Engineer: The target is the toxin RelE from Actinomycetes: MTYQVELTRAAKNALTDLLPEPVAIACWVFIRGPLAENPHRVGKPLRDRLEVRYSARRGEFRVIYRIFDERVVVRVIHMAHIAHRRDVYR

The starting nanobody is: QVQLVESGGGLVQPGGSLRLSCAASGFLSYLDVINWVRQPPGKGLEWVSGIPLGNDYTTYADSVEGRFTIIRDNDKKMVYLQMTSLKTEDTAVYYCARESIDSDVFGPRHLDVEGQGTQVTVSS

In silico complex, binder last:
């Protein structure tokens, strides 16, 4: 069963403005496909709050999301770029 | 102010092939997805296939996978649906629909059709 996707303003802004274009495309493809298709499998629960959030990492991005099984909805809360660290000028 | 115009429908025999076209005008983001949806006689909309404008990650409904191919030509602002091995169950009005990154909700149940569609009839 495919979940409906909701994006917070922060998540939408990250996709359109903050992530590099190739990373943003890959992240959006992941959200619309694997994440929406099986949100319980593609990430792992964060055990730091009363409400369960999930984290999924793929390559250069991490997506934080909530699952609402009763509504068949995945809400993407935010995402971060995980740049491959390289030597930087001192 | 994006407009999508469907064409290429017609009458074909079972087992036949047909290619539908979706002509886009207006500004499109690389994060937008163009989808094909169809409406069989007397039924609601059914999602068929989708392709993002920024890459070639194509998706298909189970009922059409292996028979239909979605193709994008960014230079011509066209998206095509190549249909083969057509069945009578594929009879429907076919629409292309834009899933904008600016939307509030996403998924096949929230696609808005705006065009007239193109009729595909599969009959012996």
């Amino acid at each position: 069963m495919t979940y409906q996707v909701e994006l917070t303003r922060a998540a939408k802004n990250a996709l359109t403005d903050l992530l590099p274009e190739p990373v943003a495309i890959a992240c959006w493809v992941f959200i619309r496909g694997p994440l929406a298709e099986n949100p319980h499998r593609v990430g792992k629960p964060l055990r730091d709050r009363l409400e369960v959030r999930y984290s999924a990492r793929r390559g250069e991005f991490r997506v934080i999301y909530r699952i609402f099984d009763e509504r068949v909805v995945v809400r993407v809360i935010h995402m971060a770029h995980i740049a491959h660290r390289r030597d930087v000028y001192r | 102010q994006v407009q999508l115009v469907e064409s290429g429908g017609g009458l074909v025999q079972p087992g036949g092939s047909l290619r539908l076209s979706c002509a886009a005008s207006g500004f499109l983001s690389y994060l937008d997805v163009i989808n094909w949806v169809r409406q069989p006689p007397g039924k609601g909309l059914e999602w068929v296939s989708g392709i993002p404008l920024g890459n070639d990650y194509t998706t298909y409904a189970d009922s059409v996978e292996g028979r239909f191919t979605i193709i994008r030509d960014n230079d011509k602002k066209m998206v095509y649906l190549q249909m083969t091995s057509l069945k009578t169950e594929d009879t429907a009005v076919y629409y292309c629909a834009r899933e904008s990154i600016d939307s509030d909700v996403f998924g096949p149940r929230h696609l808005d059709v705006e065009g007239q569609g193109t009729q595909v009839t599969v009959s012996s």

Analyst: All structures and binding effects here are model predictions, so experiments might show something different.

Engineer: Rank the binder variant Y30→L + V33→T against the starting design. Which binds more strongly?

Analyst: Neither; they are predicted to be about equivalent. Binder Y30 rests against target E21 and I25, while leucine keeps only I25. Binder V33 lies against target R32, which threonine only grazes, and binder N55 loses its contact with target I25. The contacts don't explain why these losses cost so little. The starting design remains the reference, meaning the best design so far, on which each step builds.

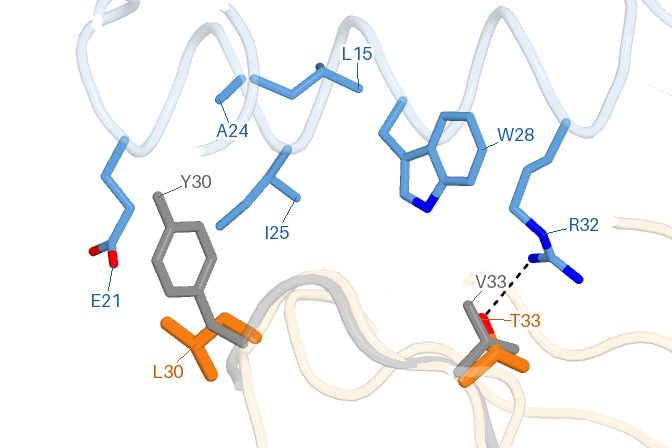
Y30→L + V33→T near target E21, I25 and R32, with old side chains in gray, new ones in orange and target residues in blue. Each close-up shows one of several predicted models, with close polar atoms joined by dashes; the text follows the consensus of the predictions, so the two can differ.

Engineer: What's the effect of L31→F + D104→I on binding?

Analyst: Negative, by prediction. Binder L31 sits among target L15, T16, A24, I25 and W28, with a backbone hydrogen bond to W28, while binder D104 only skims the target. The variant can't be placed reliably, so its contacts are unknown. A rigid ring may crowd the leucine's site, though losing the aspartate could also matter. The reference stays.

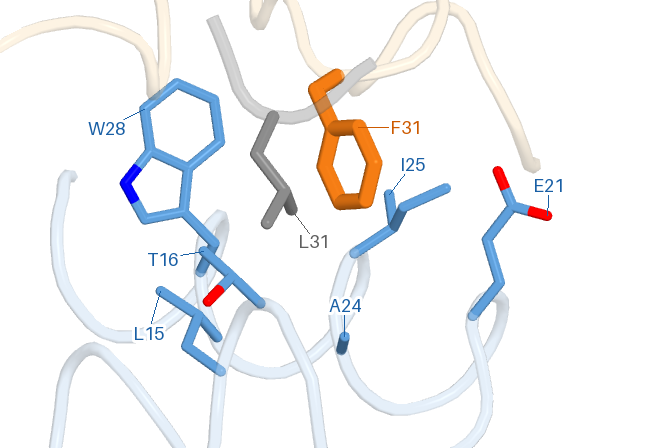
L31→F among target L15, T16, A24, I25 and W28.

Engineer: Does V33→I + G54→P enhance binding?

Analyst: Yes, it is predicted to, and it becomes the reference. Binder I33 keeps valine's contact with target R32 and also reaches W28. Binder P54 presses against target I25, which glycine hardly reaches, although binder N55 loses that contact. More nonpolar coverage of this helix plausibly helps, but neither mutation can take the credit alone.

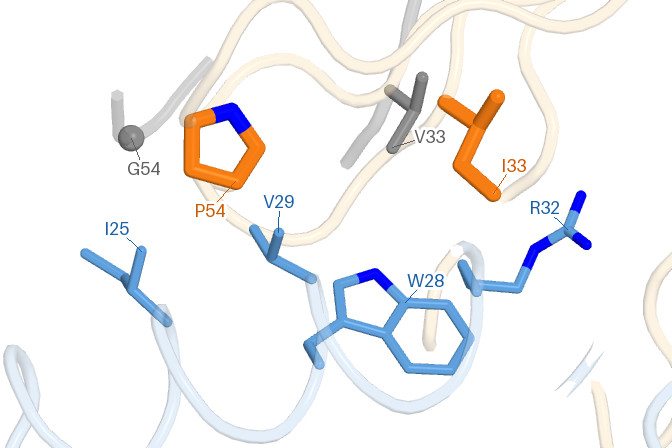
V33→I + G54→P beside target I25, W28, V29 and R32.

Engineer: Is Y30→R + D104→T neutral as far as binding goes?

Analyst: No, it's predicted to be detrimental. Binder R30 stays against target E21 but gives up I25, and forms no salt bridge despite the opposite charges. In this reference, binder D104 has a salt bridge with target K12, which threonine cannot make. Binder P52 and Y57 gain some helix contacts, but the losses include binder L31's packing against target W28 and binder D102's backbone hydrogen bond to target K12. Neither mutation is kept.

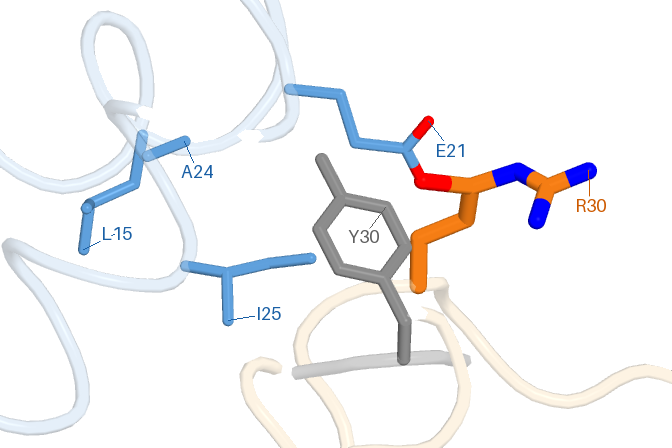
Y30→R near target L15, E21, A24 and I25.

Engineer: Is Y30→F + E99→Y worth synthesizing if my goal is tighter binding?

Analyst: No, it is expected to bind far worse. No dependable bound structure emerges. Phenylalanine removes just a hydroxyl from binder Y30, whereas tyrosine removes the charge that pairs binder E99 with target R32. That makes the salt bridge the likelier loss, though this step doesn't isolate it.

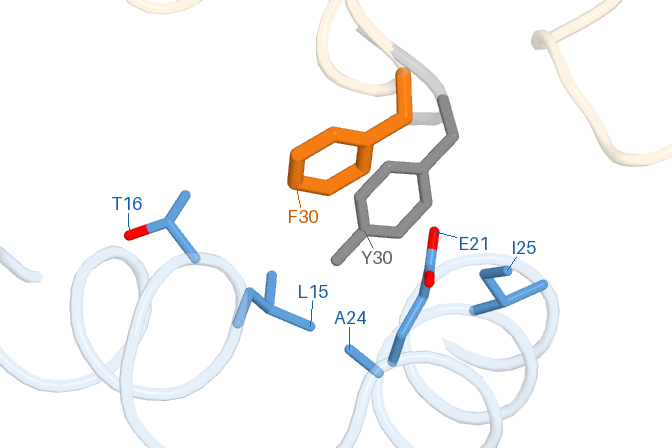
Y30→F near target E21 and I25, with the variant laid onto the earlier design's pose.

Engineer: Which binds more strongly, Y30→S + R109→E or the reference?

Analyst: The reference, according to the prediction. Binder S30 hydrogen-bonds to target E21 but lacks the ring that covers I25. Binder R109 only brushes target Q4, and glutamate there finds no lasting contact. Binder L31 also loses target L15, and binder Y57 loses target G33. An exposed hydrogen bond may be poor compensation for that packing, and the charge reversal may contribute.

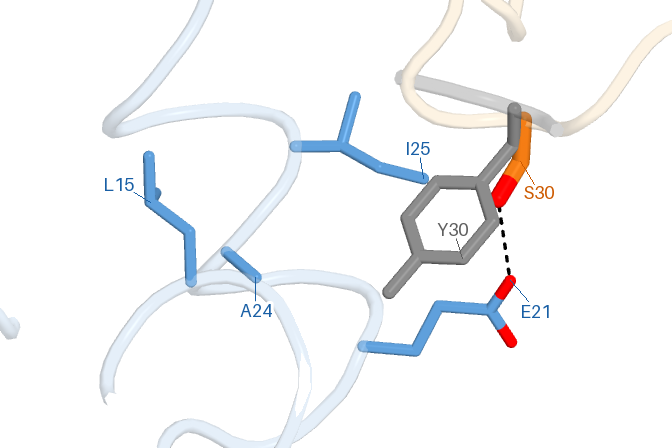
Y30→S near target L15, E21, A24 and I25.

Engineer: What does I33→P + P108→V do to binding?

Analyst: The predicted effect is strongly negative. Binder I33 lies against target W28 and R32, while binder P108 has no consistent partner in this reference. How the variant would sit is uncertain. Proline at 33 removes a backbone hydrogen-bond donor and might distort the binder, while replacing proline at 108 might loosen its loop.

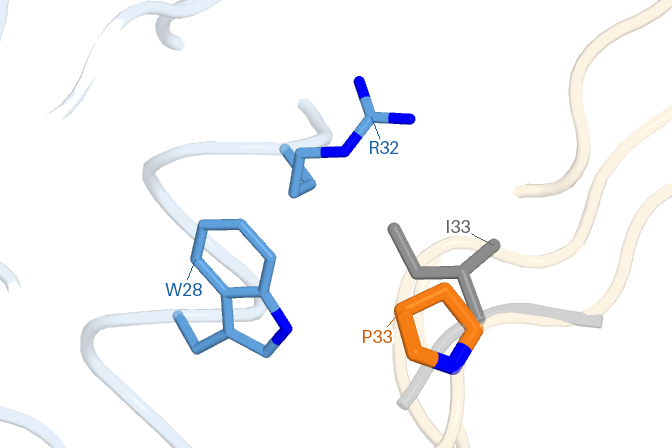
I33→P beside target W28 and R32, with the variant laid onto the earlier design's pose.

Engineer: Does P52→I + P54→G improve binding?

Analyst: Yes, modelled binding improves, and this becomes the reference, with I33 retained. Binder P52 makes no stable contact, but isoleucine reaches target W28 and V29. Binder position 54 returns to glycine and gives up most of its contact with target I25. The new hydrophobic packing seems to outweigh that loss, though glycine's flexibility could help too.

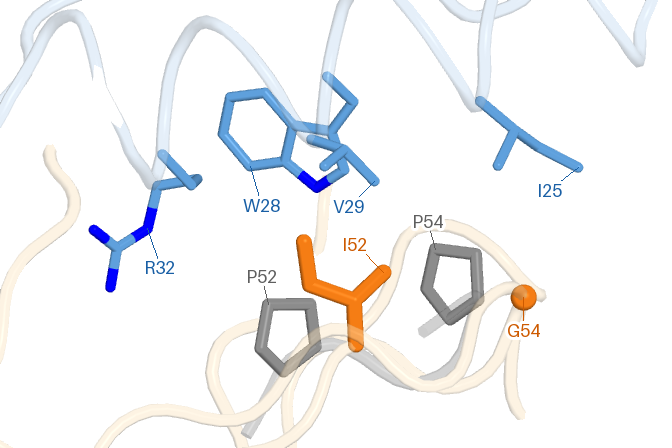
P52→I + P54→G beside target I25, W28, V29 and R32.

Engineer: Is L31→W + V105→L a neutral change?

Analyst: No, it's computed to be highly detrimental. Binder W31 keeps target L15 and W28, including the backbone hydrogen bond, but trades I25 for A24. Binder L105 meets target E6 where valine meets Q4, and binder I101 loses target T16. The larger side chains may fit awkwardly, but these modest shifts don't fully explain so large a drop.

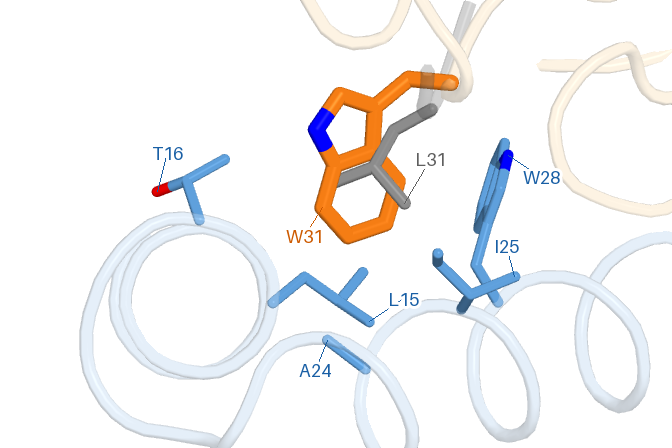
L31→W among target L15, T16, A24, I25 and W28.

Engineer: Would Y30→H + I52→F be worth making for tighter binding?

Analyst: Yes, likely, since predicted binding is stronger. Binder Y30 only grazes target E21 in this reference, whereas histidine settles against both E21 and I25. Binder F52 keeps target W28 and V29 and extends to R32, whose flat, charged end can pair favorably with an aromatic ring. Binder E99 also gains packing against that arginine, while binder Y57 and I101 lose target G33 and T16, respectively. Either mutation could drive the gain, and both enter the reference.

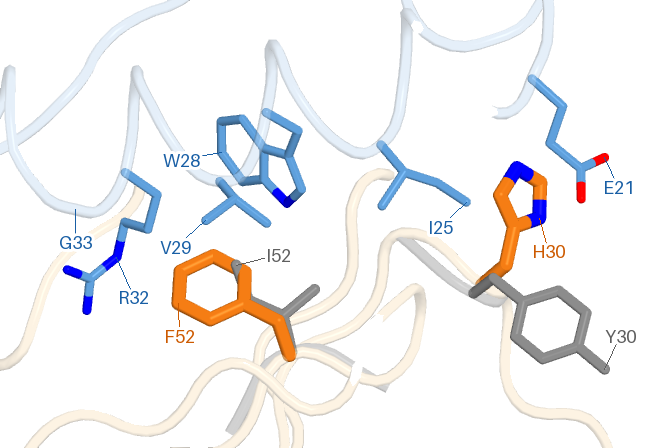
Y30→H + I52→F near target E21, I25, W28, V29 and R32.

Engineer: How does V105→Q + P108→Q rank against the reference?

Analyst: The reference is predicted to bind far more strongly. Binder V105 rests on target Q4, and binder P108 now touches target T2. The variant has no trustworthy placement. Two flexible polar side chains may be poor replacements for compact residues that help shape this loop.

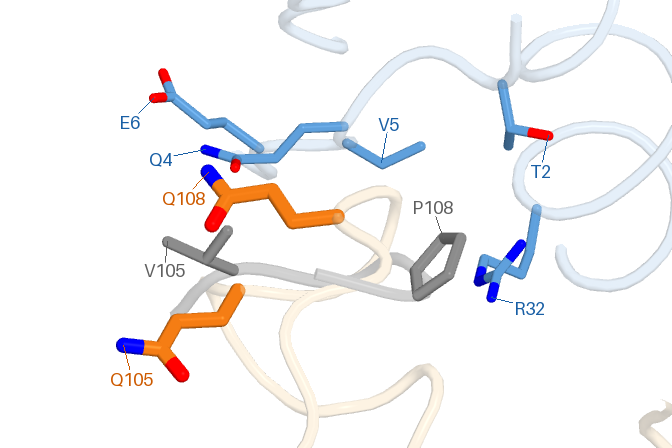
V105→Q + P108→Q near target T2, Q4 and E6, with the variant laid onto the earlier design's pose.

Engineer: Briefly, what's the effect of F106→W + P108→Q?

Analyst: Very negative, in the prediction. Binder F106 nestles against target V5, L7 and W28 and makes a backbone-to-backbone hydrogen bond with V5. Tryptophan touches only target E6 and L7, without that bond. Binder Q108 loses target T2, and binder E99 loses packing against target R32, though binder H30 gains a hydrogen bond to target E21. The bigger ring may push the loop out of alignment with the target's strand.

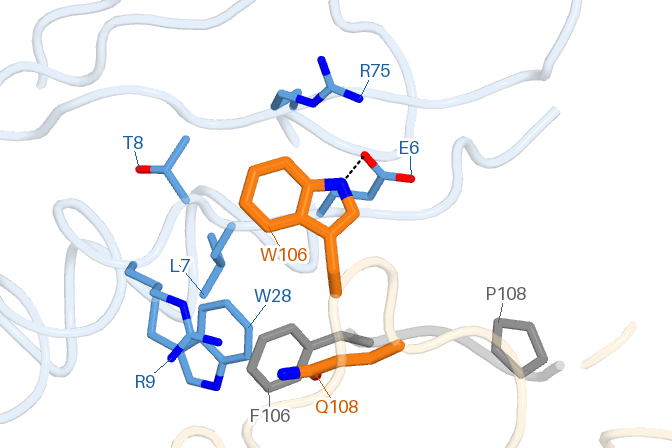
F106→W + P108→Q near target E6, L7 and W28, with the old binder laid onto the new pose.

Engineer: Does H30→Y + I101→V enhance binding?

Analyst: No, it sharply reduces predicted binding. Tyrosine at binder position 30 touches target E21 and I25, as histidine does. Binder V101 still meets target W28 but lacks isoleucine's backbone hydrogen bond to target K12. The shorter side chain may let the loop shift, but the contacts hardly account for the size of the effect, and either mutation could be responsible.

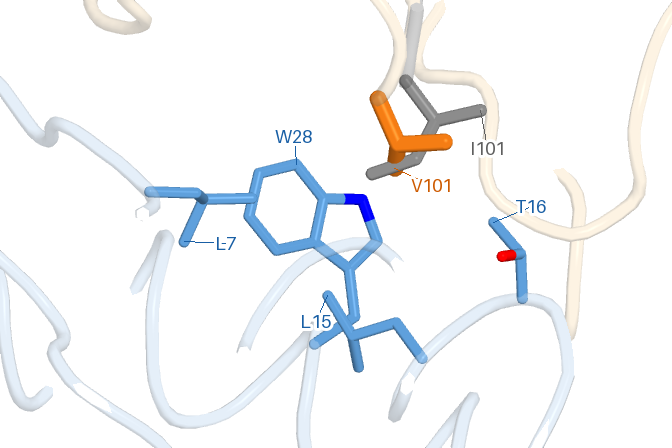
I101→V among target L7, L15, T16 and W28.

Engineer: Is Y57→D + D102→P neutral for binding?

Analyst: No, it's expected to be very damaging. Binder Y57 covers target V29, and binder D102 makes a backbone hydrogen bond to target K12. The variant's contacts can't be assigned with confidence. Aspartate would put a charge beside a nonpolar residue, and proline could bend the backbone away from the lysine.

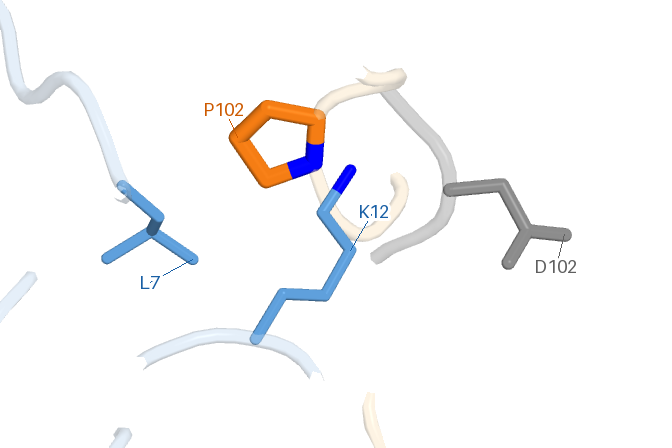
D102→P near target L7 and K12, with the variant laid onto the earlier design's pose.

Engineer: Should I synthesize E99→D + G107→Y if I want tighter binding?

Analyst: No, its computed binding is far worse. Binder E99 both lies against target R32 and forms a salt bridge with it, while binder G107 just brushes it. The variant's bound arrangement is unresolved. Aspartate keeps the charge but may fall short of the arginine, and tyrosine may not fit where glycine does.

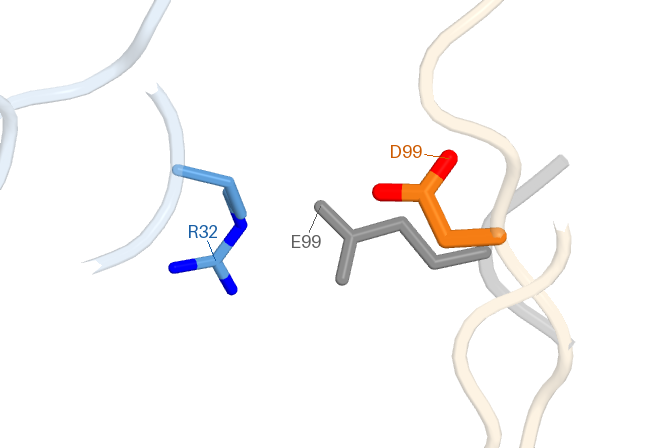
E99→D beside target R32, with the variant laid onto the earlier design's pose.

Engineer: Rank G54→Y + H110→Q against the reference. Which is stronger?

Analyst: The reference, by a wide predicted margin. Binder G54 is at the edge of contact with target I25, and binder H110 both touches and hydrogen-bonds to target Q4. There is no reliable structure of the variant complex. Tyrosine could crowd the helix or strain its own loop, and glutamine may not reproduce the histidine ring's fit.

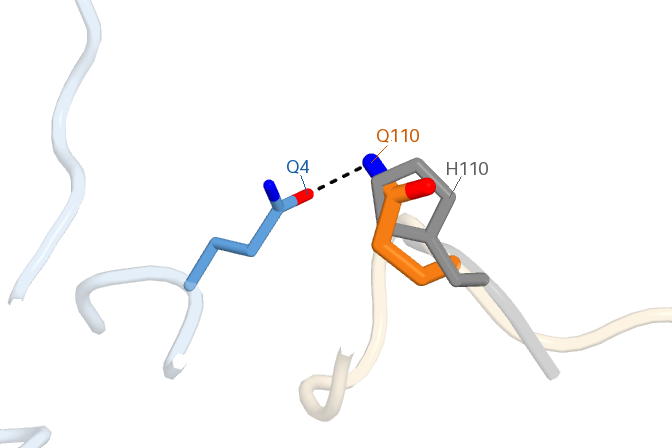
H110→Q beside target Q4.

Engineer: What's the effect of N55→I + F106→I on binding?

Analyst: Strongly negative, as modelled. Binder I55 keeps the contact with target I25, and binder I106 keeps target V5, L7 and W28, along with the backbone bond. Binder I101 even gains target L7, and binder R109 hydrogen-bonds to the backbone of target T2. The contacts don't explain the result, although isoleucine might touch the same neighbors as phenylalanine while filling the space less well. The reference stays.

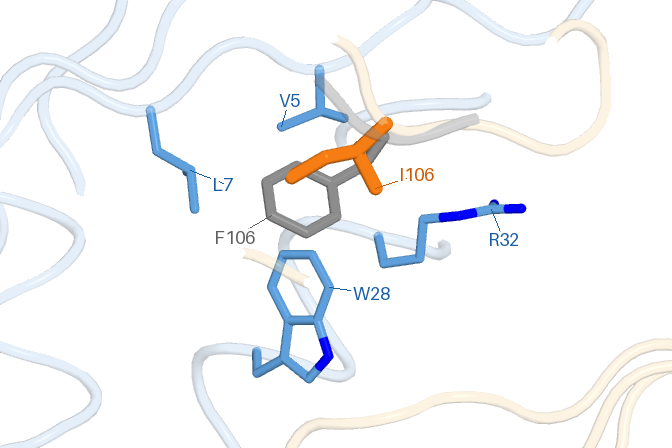
F106→I among target V5, L7, W28 and R32.

Engineer: Which design is best overall?

Analyst: The one carrying Y30→H + V33→I + P52→F relative to the start. It is predicted to bind far better than the starting design, with a confidently modelled interface. Its sequence is: QVQLVESGGGLVQPGGSLRLSCAASGFLSHLDIINWVRQPPGKGLEWVSGIFLGNDYTTYADSVEGRFTIIRDNDKKMVYLQMTSLKTEDTAVYYCARESIDSDVFGPRHLDVEGQGTQVTVSS

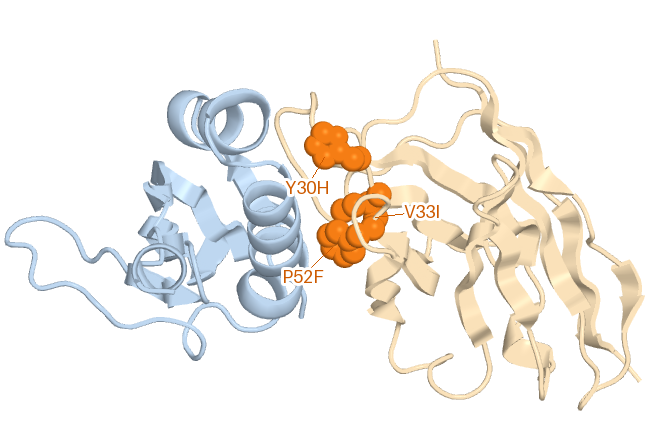
The whole final complex, with the target in pale blue, the binder in pale orange and side chains that differ from the start as orange spheres.

Engineer: What does this target want from a binder?

Analyst: The predictions favor close, largely nonpolar coverage of the target helix bearing I25, W28, V29 and R32. On the binder, that means leucine at 31, isoleucine at 33 and aromatic rings at 52 and 57, with histidine at 30 beside target E21 and a glutamate at 99 to pair with target R32.

They also favor preserving the binder's long loop. Binder I101, D102 and S103 make backbone hydrogen bonds to target K12. Binder F106 pairs its backbone with target V5 while its ring spans target V5, L7 and W28. Binder V105 and H110 hold target Q4, and binder P108 meets target T2.

Variants fare worse with larger rings at binder position 31, arginine or serine at 30, proline at 33 or 102, or replacements for E99 or F106. Because the mutations come in pairs, each of those cautions is an inference. The predicted gains all add packing around target W28, V29 or R32 while leaving the long loop's sequence intact.